Substitutions in a minibinder against a Nocardia beta/gamma crystallin

Target, beta/gamma crystallin from Nocardia: MTRSALRRTVAMIGAGGALAGAVVAGAGVAAAAEVPAYGNVRYVFCSDVQADNEITYYDALGKRDEVVTLTDPMEGDRWCRNVDAFFVKKSYIWSAIAHPEARYAYAAVYVNGKLVARDEDRSTYGYASAHAM

Starting binder: NLRRQFEEAKRRAEDLYERLKAMGALNREPPPGGGRGPFRNNFPAPAAARPDLRELQALVRKLKRLKAAIEAQ

The predicted pose of the binder on its target:
């Protein structure tokens, strides 16, 4: 077998990062990202529309729904914003962003510096939304 | 000394958390089980719970500071 055939075989057998990601996408676990007690969370939200983004996230007091302006410009006419939270008990969290006119949406959750959930949406007709869970 | 301050703040925060949870004053929803839904407004906290919520939030900030200080030693 050639090295190219071995790469294809590994990818088809699912040992590669993409299939490992698919396994990690196990829907039951992806319903909640786990945060340990006294964990630091960073949420990242991005859109191609700067103002009036609807975001959802969790802090120590529970679920938060807010309308925000994204503060951090990025390449490609996109904007991002981070939200930080600290937890005092083990918690299960997710985040989301949406805008009815957005054609791009991105959400990510970092727990103690490790990316634990992300989602990205490129809508051709608007109303892009991303749910990191 | 810092560890003692942390443990004292931790005990108070845990007591407040359990009291607020028993009152239904924490906005705890399970993660969505399926598709994406429309944006939802926050529920306001009951007025009786607001002082405890403010104190819990202050304790959360304090615990974060104390944990960082302990780790820097």
């Amino acid at each position: 077998m050639t090295r190219s055939a071995l790469r294809r075989t590994v990818a088809m057998i699912g040992a590669g990062g993409a299939l490992a990601g698919a396994v990690v996408a196990g829907a039951g676990v992806a319903a909640a990202a786990e945060v340990p007690a006294y964990g630091n969370v960073r949420y990242v939200f991005c859109s191609d529309v700067q103002a009036d983004n609807e975001i959802t996230y969790y802090d120590a007091l529970g679920k938060r729904d807010e309308v925000v302006t994204l503060t951090d410009p990025m390449e490609g006419d996109r904007w991002c914003r981070n939200v930080d939270a600290f937890f005092v008990k083990k918690s299960y969290i997710w985040s989301a962003i949406a805008h009815p006119e957005a054609r791009y949406a991105y959400a990510a959750v970092y727990v103690n510096g490790k990316l634990v959930a992300r989602d990205e949406d490129r809508s051709t007709y608007g109303y892009a939304s991303a749910h990191a869970m | 000394n810092l560890r003692r301050q942390f443990e004292e703040a931790k005990r108070r925060a845990e007591d407040l958390y359990e009291r607020l949870k028993a009152m239904g004053a924490l906005n705890r929803e399970p993660p969505p089980g399926g598709g994406r839904g429309p944006f939802r407004n926050n529920f306001p906290a009951p007025a009786a719970a607001r002082p405890d919520l403010r104190e819990l939030q202050a304790l959360v900030r304090k615990l974060k500071r104390l944990k960082a200080a302990i780790e820097a030693q």

All structures and outcomes described here were computed, and none was measured experimentally.

1. Arg28Leu replaced a binder loop residue that had no lasting contact with the target. If tested, it was predicted to come out far ahead of the starting design. The leucine only grazed target Gly62 and Tyr92, but the binder shifted, bringing its Pro30 against target Tyr58 and Tyr92 and its Pro31 against Tyr58. The benefit probably came from this reseating of the loop. The variant became the template, the design on which further substitutions were made.

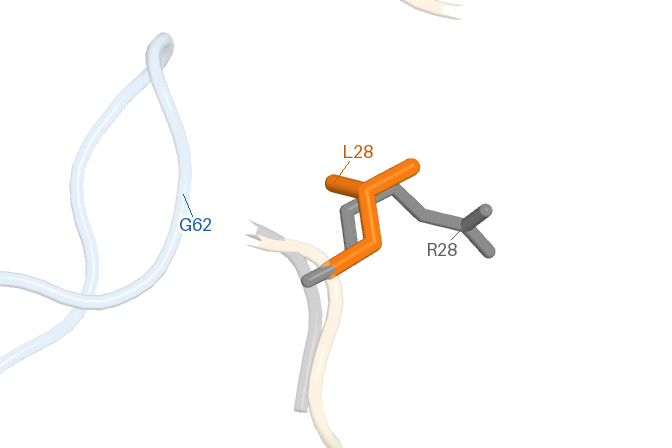
Arg28Leu beside target Gly62, with the old side chain gray, the new one orange and the target blue. Here and below, any dashes link polar atoms that lie close in one sampled model; some don't hold up in repeat predictions, and the text doesn't count them.

2. Ala13Ile changed a first-helix residue that brushed target Val88, while Arg36Ala removed a loop side chain that formed a salt bridge with target Glu54 and lay against Ala96 and Ala98. Once both were introduced, the predicted interaction weakened greatly. Ile13 pressed on target Val88, Ala36 held no contact, and the binder moved, losing its salt bridge to target Lys89. Either added bulk or the missing arginine could have been responsible.

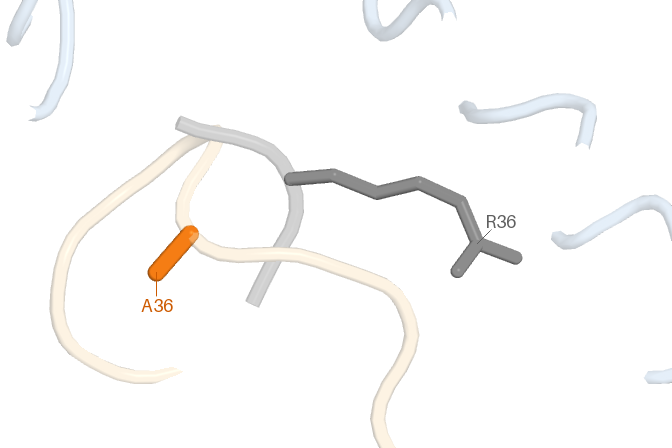
Arg36Ala, with the old binder superimposed on the new pose and no target residue near enough to draw.

3. Arg36Ser replaced the same arginine, and Phe39His altered a loop ring resting on target Glu54, Asp65, Glu66 and Val67. Assuming the binder acquired both, the complex was expected to be less stable. Ser36 merely skimmed target Trp94 and His131, as His39 did target Thr56 and Asp65. The smaller polar side chains apparently covered this surface less well.

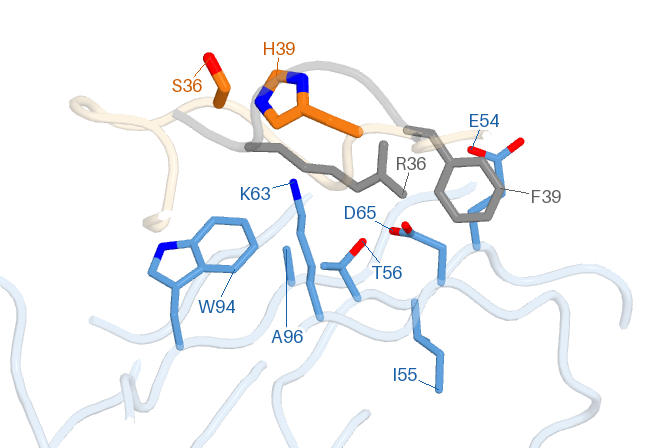
Phe39His and Arg36Ser among target residues including Glu54, Thr56, Asp65 and Trp94.

4. Phe39Pro removed that aromatic ring, and Lys64Arg changed a second-helix residue lying on target Phe86. Their modelled effect on binding was detrimental. Arg64 kept its contact, but Pro39 found no partner and binder Arg36 let go of target Glu54, Ala96 and Ala98, making the proline the likelier cause.

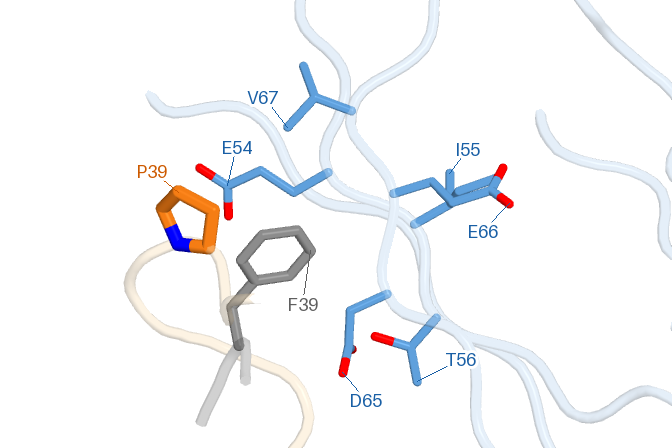
Phe39Pro with target Glu54 to Thr56 and Asp65 to Val67.

5. Leu26Lys and Phe39Asp placed charges at loop positions that had covered target Leu61 and the Glu54 patch, respectively. If tested, the variant was expected to fall far behind the template. No reliable bound structure emerged. Plausibly, lysine suited the nonpolar leucine poorly, or aspartate was repelled by the acidic patch.

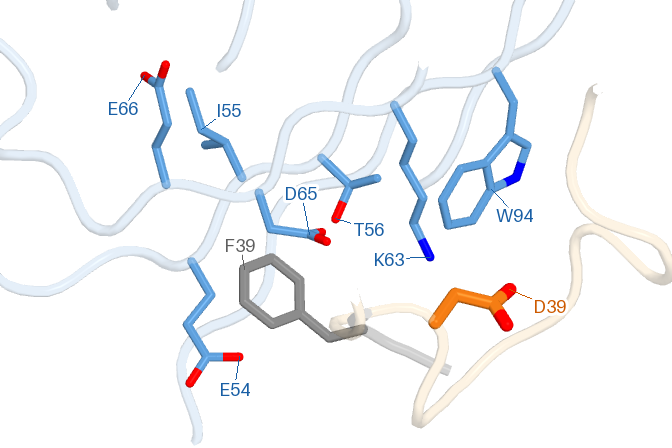
Phe39Asp with target residues including Glu54, Asp65 and Glu66.

6. Phe6Trp enlarged a first-helix ring on target Tyr38, and Leu56Tyr replaced a second-helix contact with target Leu61. Once they were introduced, the computed interaction strengthened. Trp6 stayed on target Tyr38, while Tyr56 spanned target Ala60, Leu61 and Val88 and hydrogen-bonded to the Ala60 backbone. Combining broad packing with a polar anchor may explain the gain, though neither substitution was tried alone. This variant became the template.

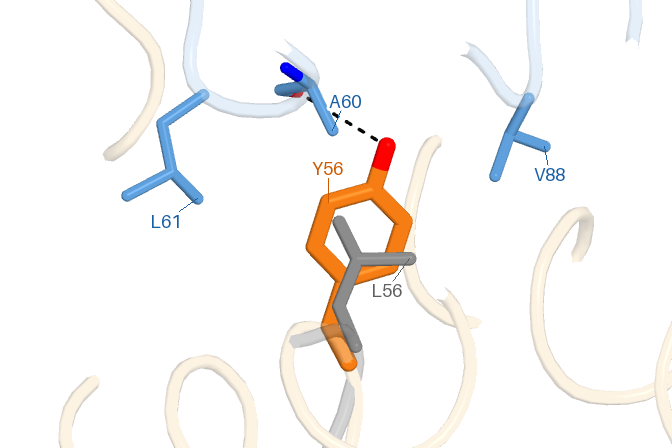
Leu56Tyr with target Ala60, Leu61 and Val88.

7. Tyr17Val shortened a first-helix residue lying along target Lys89, and Asn27Tyr replaced a loop residue hydrogen-bonded to the backbone of target Leu61 and Lys63. With both, the complex was predicted to be much less stable. Val17 still reached the lysine, but Tyr27 only brushed target Gly62, and the repositioned loop lost its hydrogen bonds to target Tyr58 too. The bulky ring probably disrupted the backbone pairing.

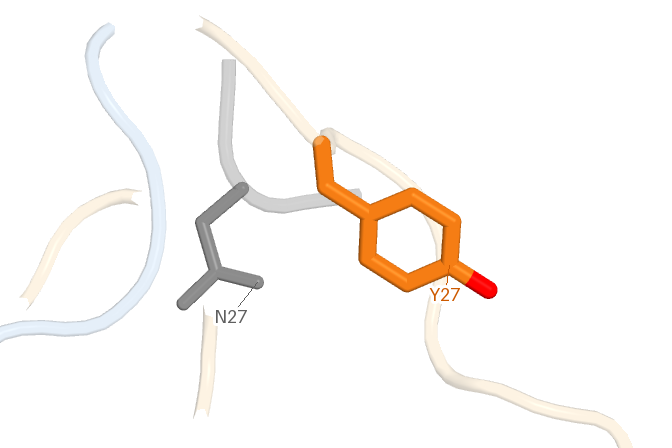
Asn27Tyr, with the old binder superimposed on the new pose and no target residue near enough to draw.

8. Asn27Asp changed the same asparagine, and Ala45Pro a loop residue without a steady partner. Their predicted effect on binding was about neutral, and the template was retained. Asp27 preserved the backbone pairing with target Leu61 and Lys63, and Pro45 remained free. Aspartate's resemblance in shape to asparagine seemed to matter more than its charge.

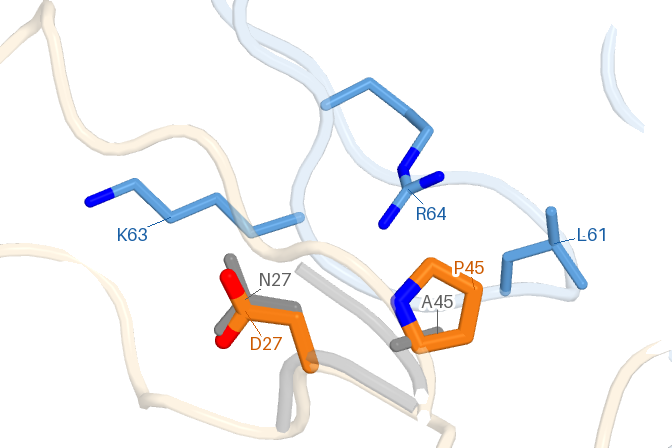
Asn27Asp and Ala45Pro with target Leu61, Lys63 and Arg64.

9. Glu29Asp shortened a loop residue that touched target Lys63 and bonded through its backbone to Tyr58; Pro31Ser removed a ring nestled among target Tyr58, Tyr92 and Trp94. If tested, the variant was expected to finish roughly level with the template, which was kept. In a shifted pose, Asp29 retained the hydrogen bond and the Ser31 backbone gained one to target Lys63, perhaps offsetting the lost packing.

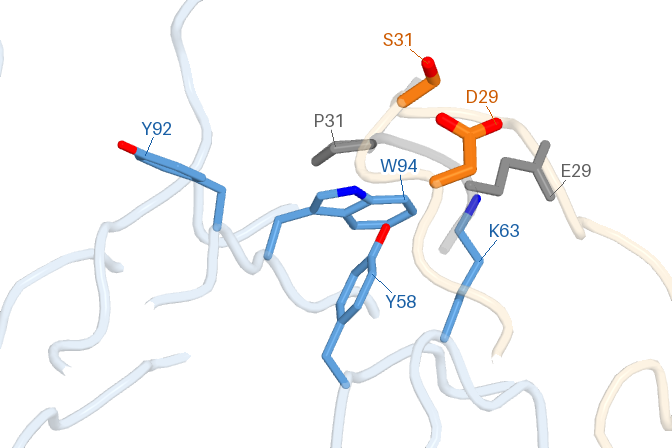
Pro31Ser and Glu29Asp with target Tyr58, Lys63, Tyr92 and Trp94.

10. Glu14Ile replaced a first-helix residue hydrogen-bonded to target Tyr38, and Lys64Val shortened the side chain on target Phe86. Once both were present, the modelled interaction weakened sharply. The binder could not be placed with confidence. Lost contacts may have contributed, as may the modest helix-forming tendency of beta-branched residues.

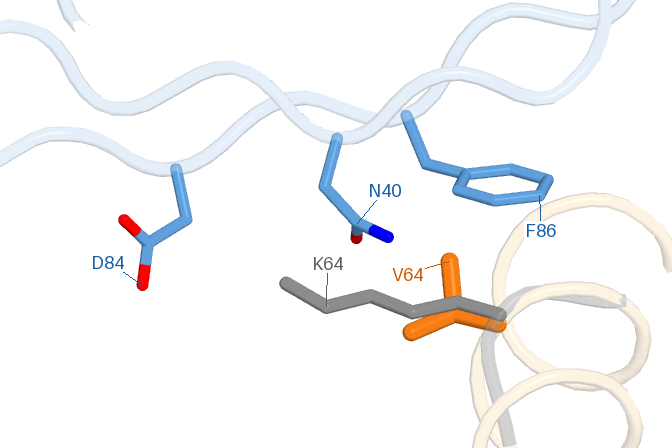
Lys64Val, overlaid on the template's pose, with target Asn40, Asp84 and Phe86.

11. Glu14Phe replaced that same partner of target Tyr38, while Glu18Gln neutralized a first-helix residue salt-bridged to target Lys89. Assuming the binder acquired both, the complex was expected to be far less stable. New contacts could not be assigned. The result suggested that at least one glutamate supplied a useful polar interaction.

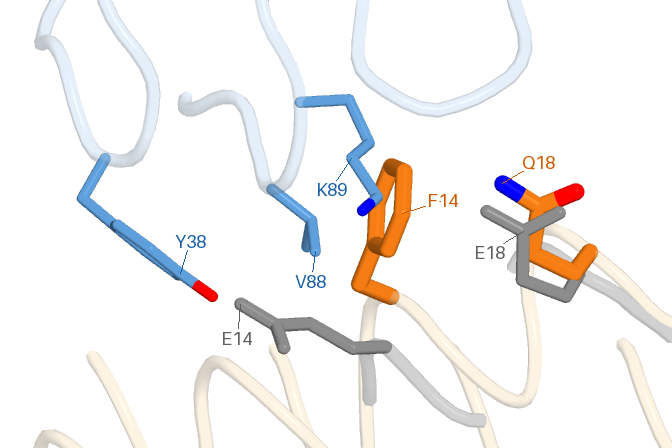
Glu14Phe and Glu18Gln, overlaid on the template's pose, with target Tyr38, Val88 and Lys89.

12. Tyr17Arg replaced the ring beside target Lys89, and Tyr56Val the ring spanning target Ala60, Leu61 and Val88. Their computed effect on binding was strongly detrimental. No dependable pose was obtained, but arginine might have repelled the lysine, and valine lacked tyrosine's reach and hydroxyl.

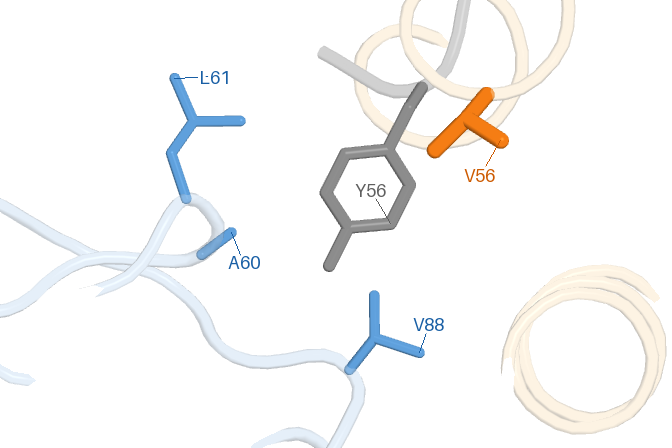
Tyr56Val, overlaid on the template's pose, with target Ala60, Leu61 and Val88.

13. Pro30Ile altered a loop residue that engaged target Tyr58 and Tyr92, and Val60Asp a second-helix residue seated on target Ala60 and Phe86. If tested, the pair was predicted to trail the template by a wide margin. The bound arrangement was uncertain. Burying a carboxylate against nonpolar residues was probably costly, and losing proline may have loosened the loop.

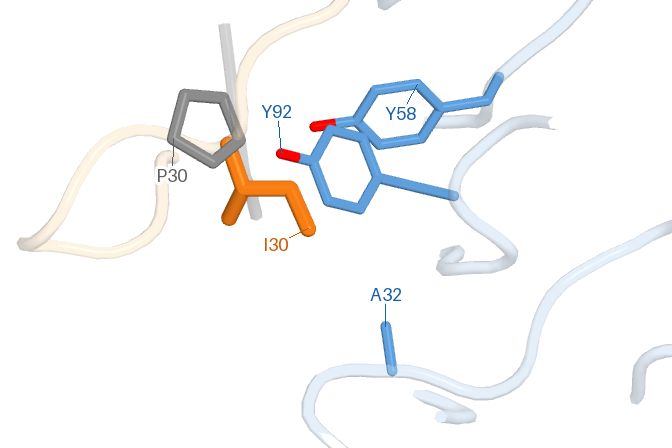
Pro30Ile, overlaid on the template's pose, with target Ala32, Tyr58 and Tyr92.

14. Pro32Gly removed a loop ring resting on target Trp94, and Leu63Ser trimmed a second-helix side chain on target Phe86. Once they were introduced, the predicted interaction became much weaker. No convincing complex was modelled. Both substitutions withdrew nonpolar surface from an aromatic partner, so either could have explained the loss.

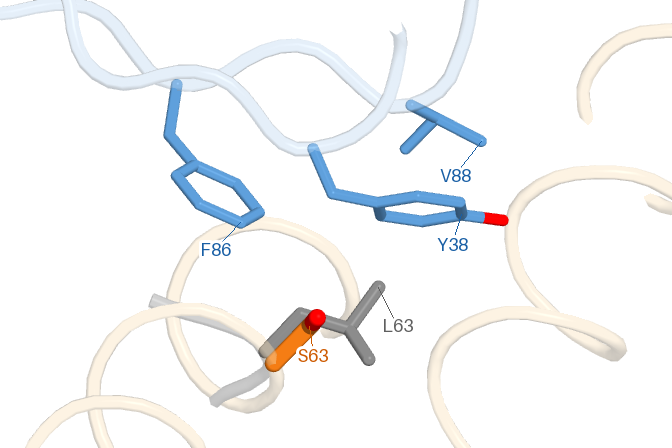
Leu63Ser, overlaid on the template's pose, with target Tyr38, Phe86 and Val88.

15. Ala13Gly removed a first-helix methyl group now resting on target Val88, and Pro44Lys changed a loop residue with no regular contact. With both, the complex was expected to be more stable, and the variant became the template. Gly13 scarcely reached target Val88, Lys44 stayed unengaged, and binder Arg36 lost its salt bridge to target Glu54. These contacts did not explain the improvement.

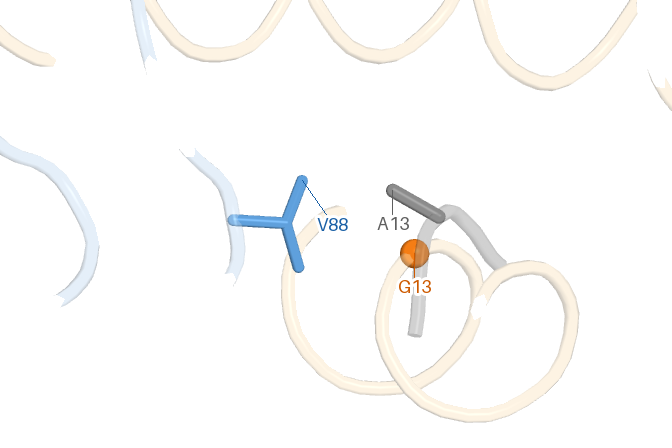
Ala13Gly beside target Val88.

16. Tyr56Val, this time alone, replaced the second-helix ring on target Ala60, Leu61 and Val88. Its predicted effect on binding was severely detrimental. Valine retained only target Leu61, and a renewed contact there by binder Leu53 did not compensate. The tyrosine's value presumably lay in its wider packing and its hydrogen bond to the target backbone.

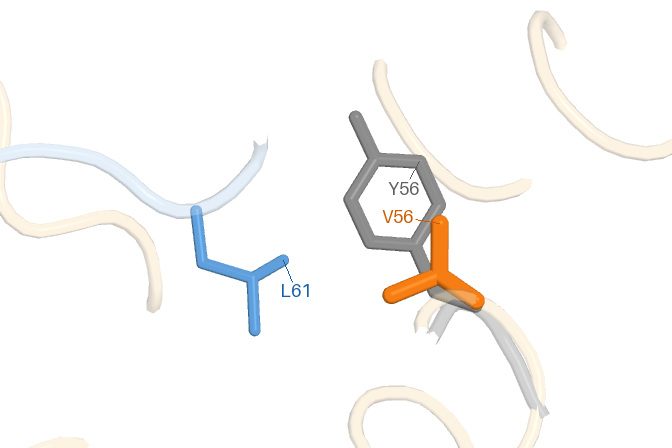
Tyr56Val beside target Leu61, with the old binder superimposed on the new pose.

17. Leu26Glu charged the loop position covering target Leu61, and Gly35Ile enlarged a loop residue that grazed target Tyr127. If tested, the variant was expected to come out far behind the template. Its placement remained unresolved. As with lysine, a charge at position 26 may have spoiled a nonpolar contact, although isoleucine could also have crowded the loop.

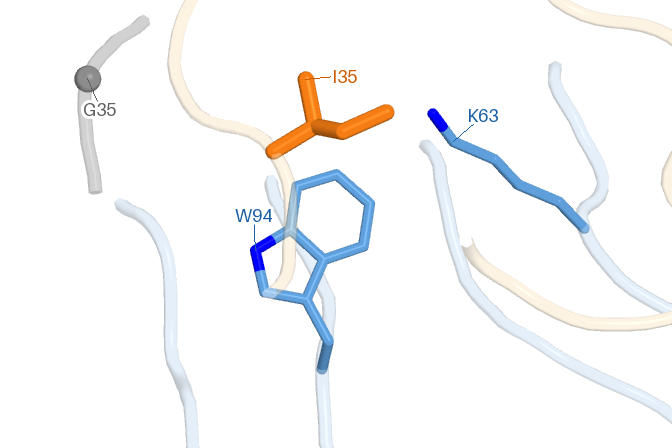
Gly35Ile, overlaid on the template's pose, with target Lys63 and Trp94.

The best design was variant 15, which carried Phe6Trp, Ala13Gly, Arg28Leu, Pro44Lys and Leu56Tyr and was predicted to bind far better than the start.

Final binder: NLRRQWEEAKRRGEDLYERLKAMGALNLEPPPGGGRGPFRNNFKAPAAARPDLREYQALVRKLKRLKAAIEAQ

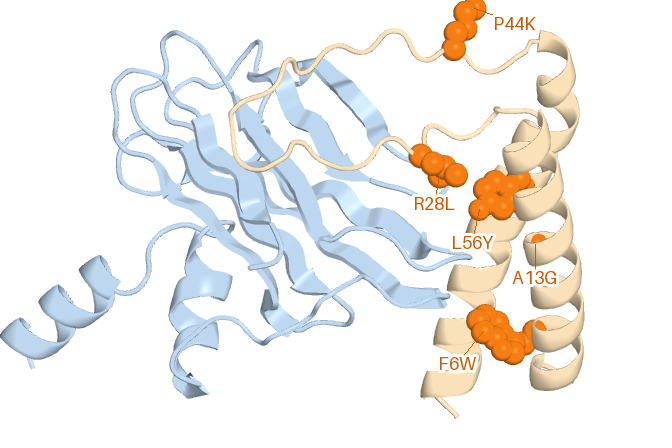
The final complex, with the target pale blue, the binder pale orange and side chains differing from the start as orange spheres.

The predictions favored nonpolar cover for target Ala60, Leu61, Phe86 and Val88, supplied by binder Leu26, Val60, Leu63 and, on the clearest evidence, Tyr56 with its added hydrogen bond. On the first helix, they favored an aromatic residue at 6 against target Tyr38, glutamate at 14, and tyrosine at 17 with glutamate at 18 beside target Lys89.

In the binder loop, the preferred pattern was asparagine or aspartate at 27 for backbone pairing, leucine over arginine at 28, and phenylalanine at 39, which finally lay across target Glu54 to Thr56 and Ala96 to Ala98. Prolines 30 to 32 met the target's aromatic rings, although Pro31 appeared replaceable, as did the Arg36 salt bridge. Mostly on the evidence of paired substitutions, the predictions disfavored charges at 26, 39 and 60, bulk at 13 and 27, and small side chains at 56 and 63.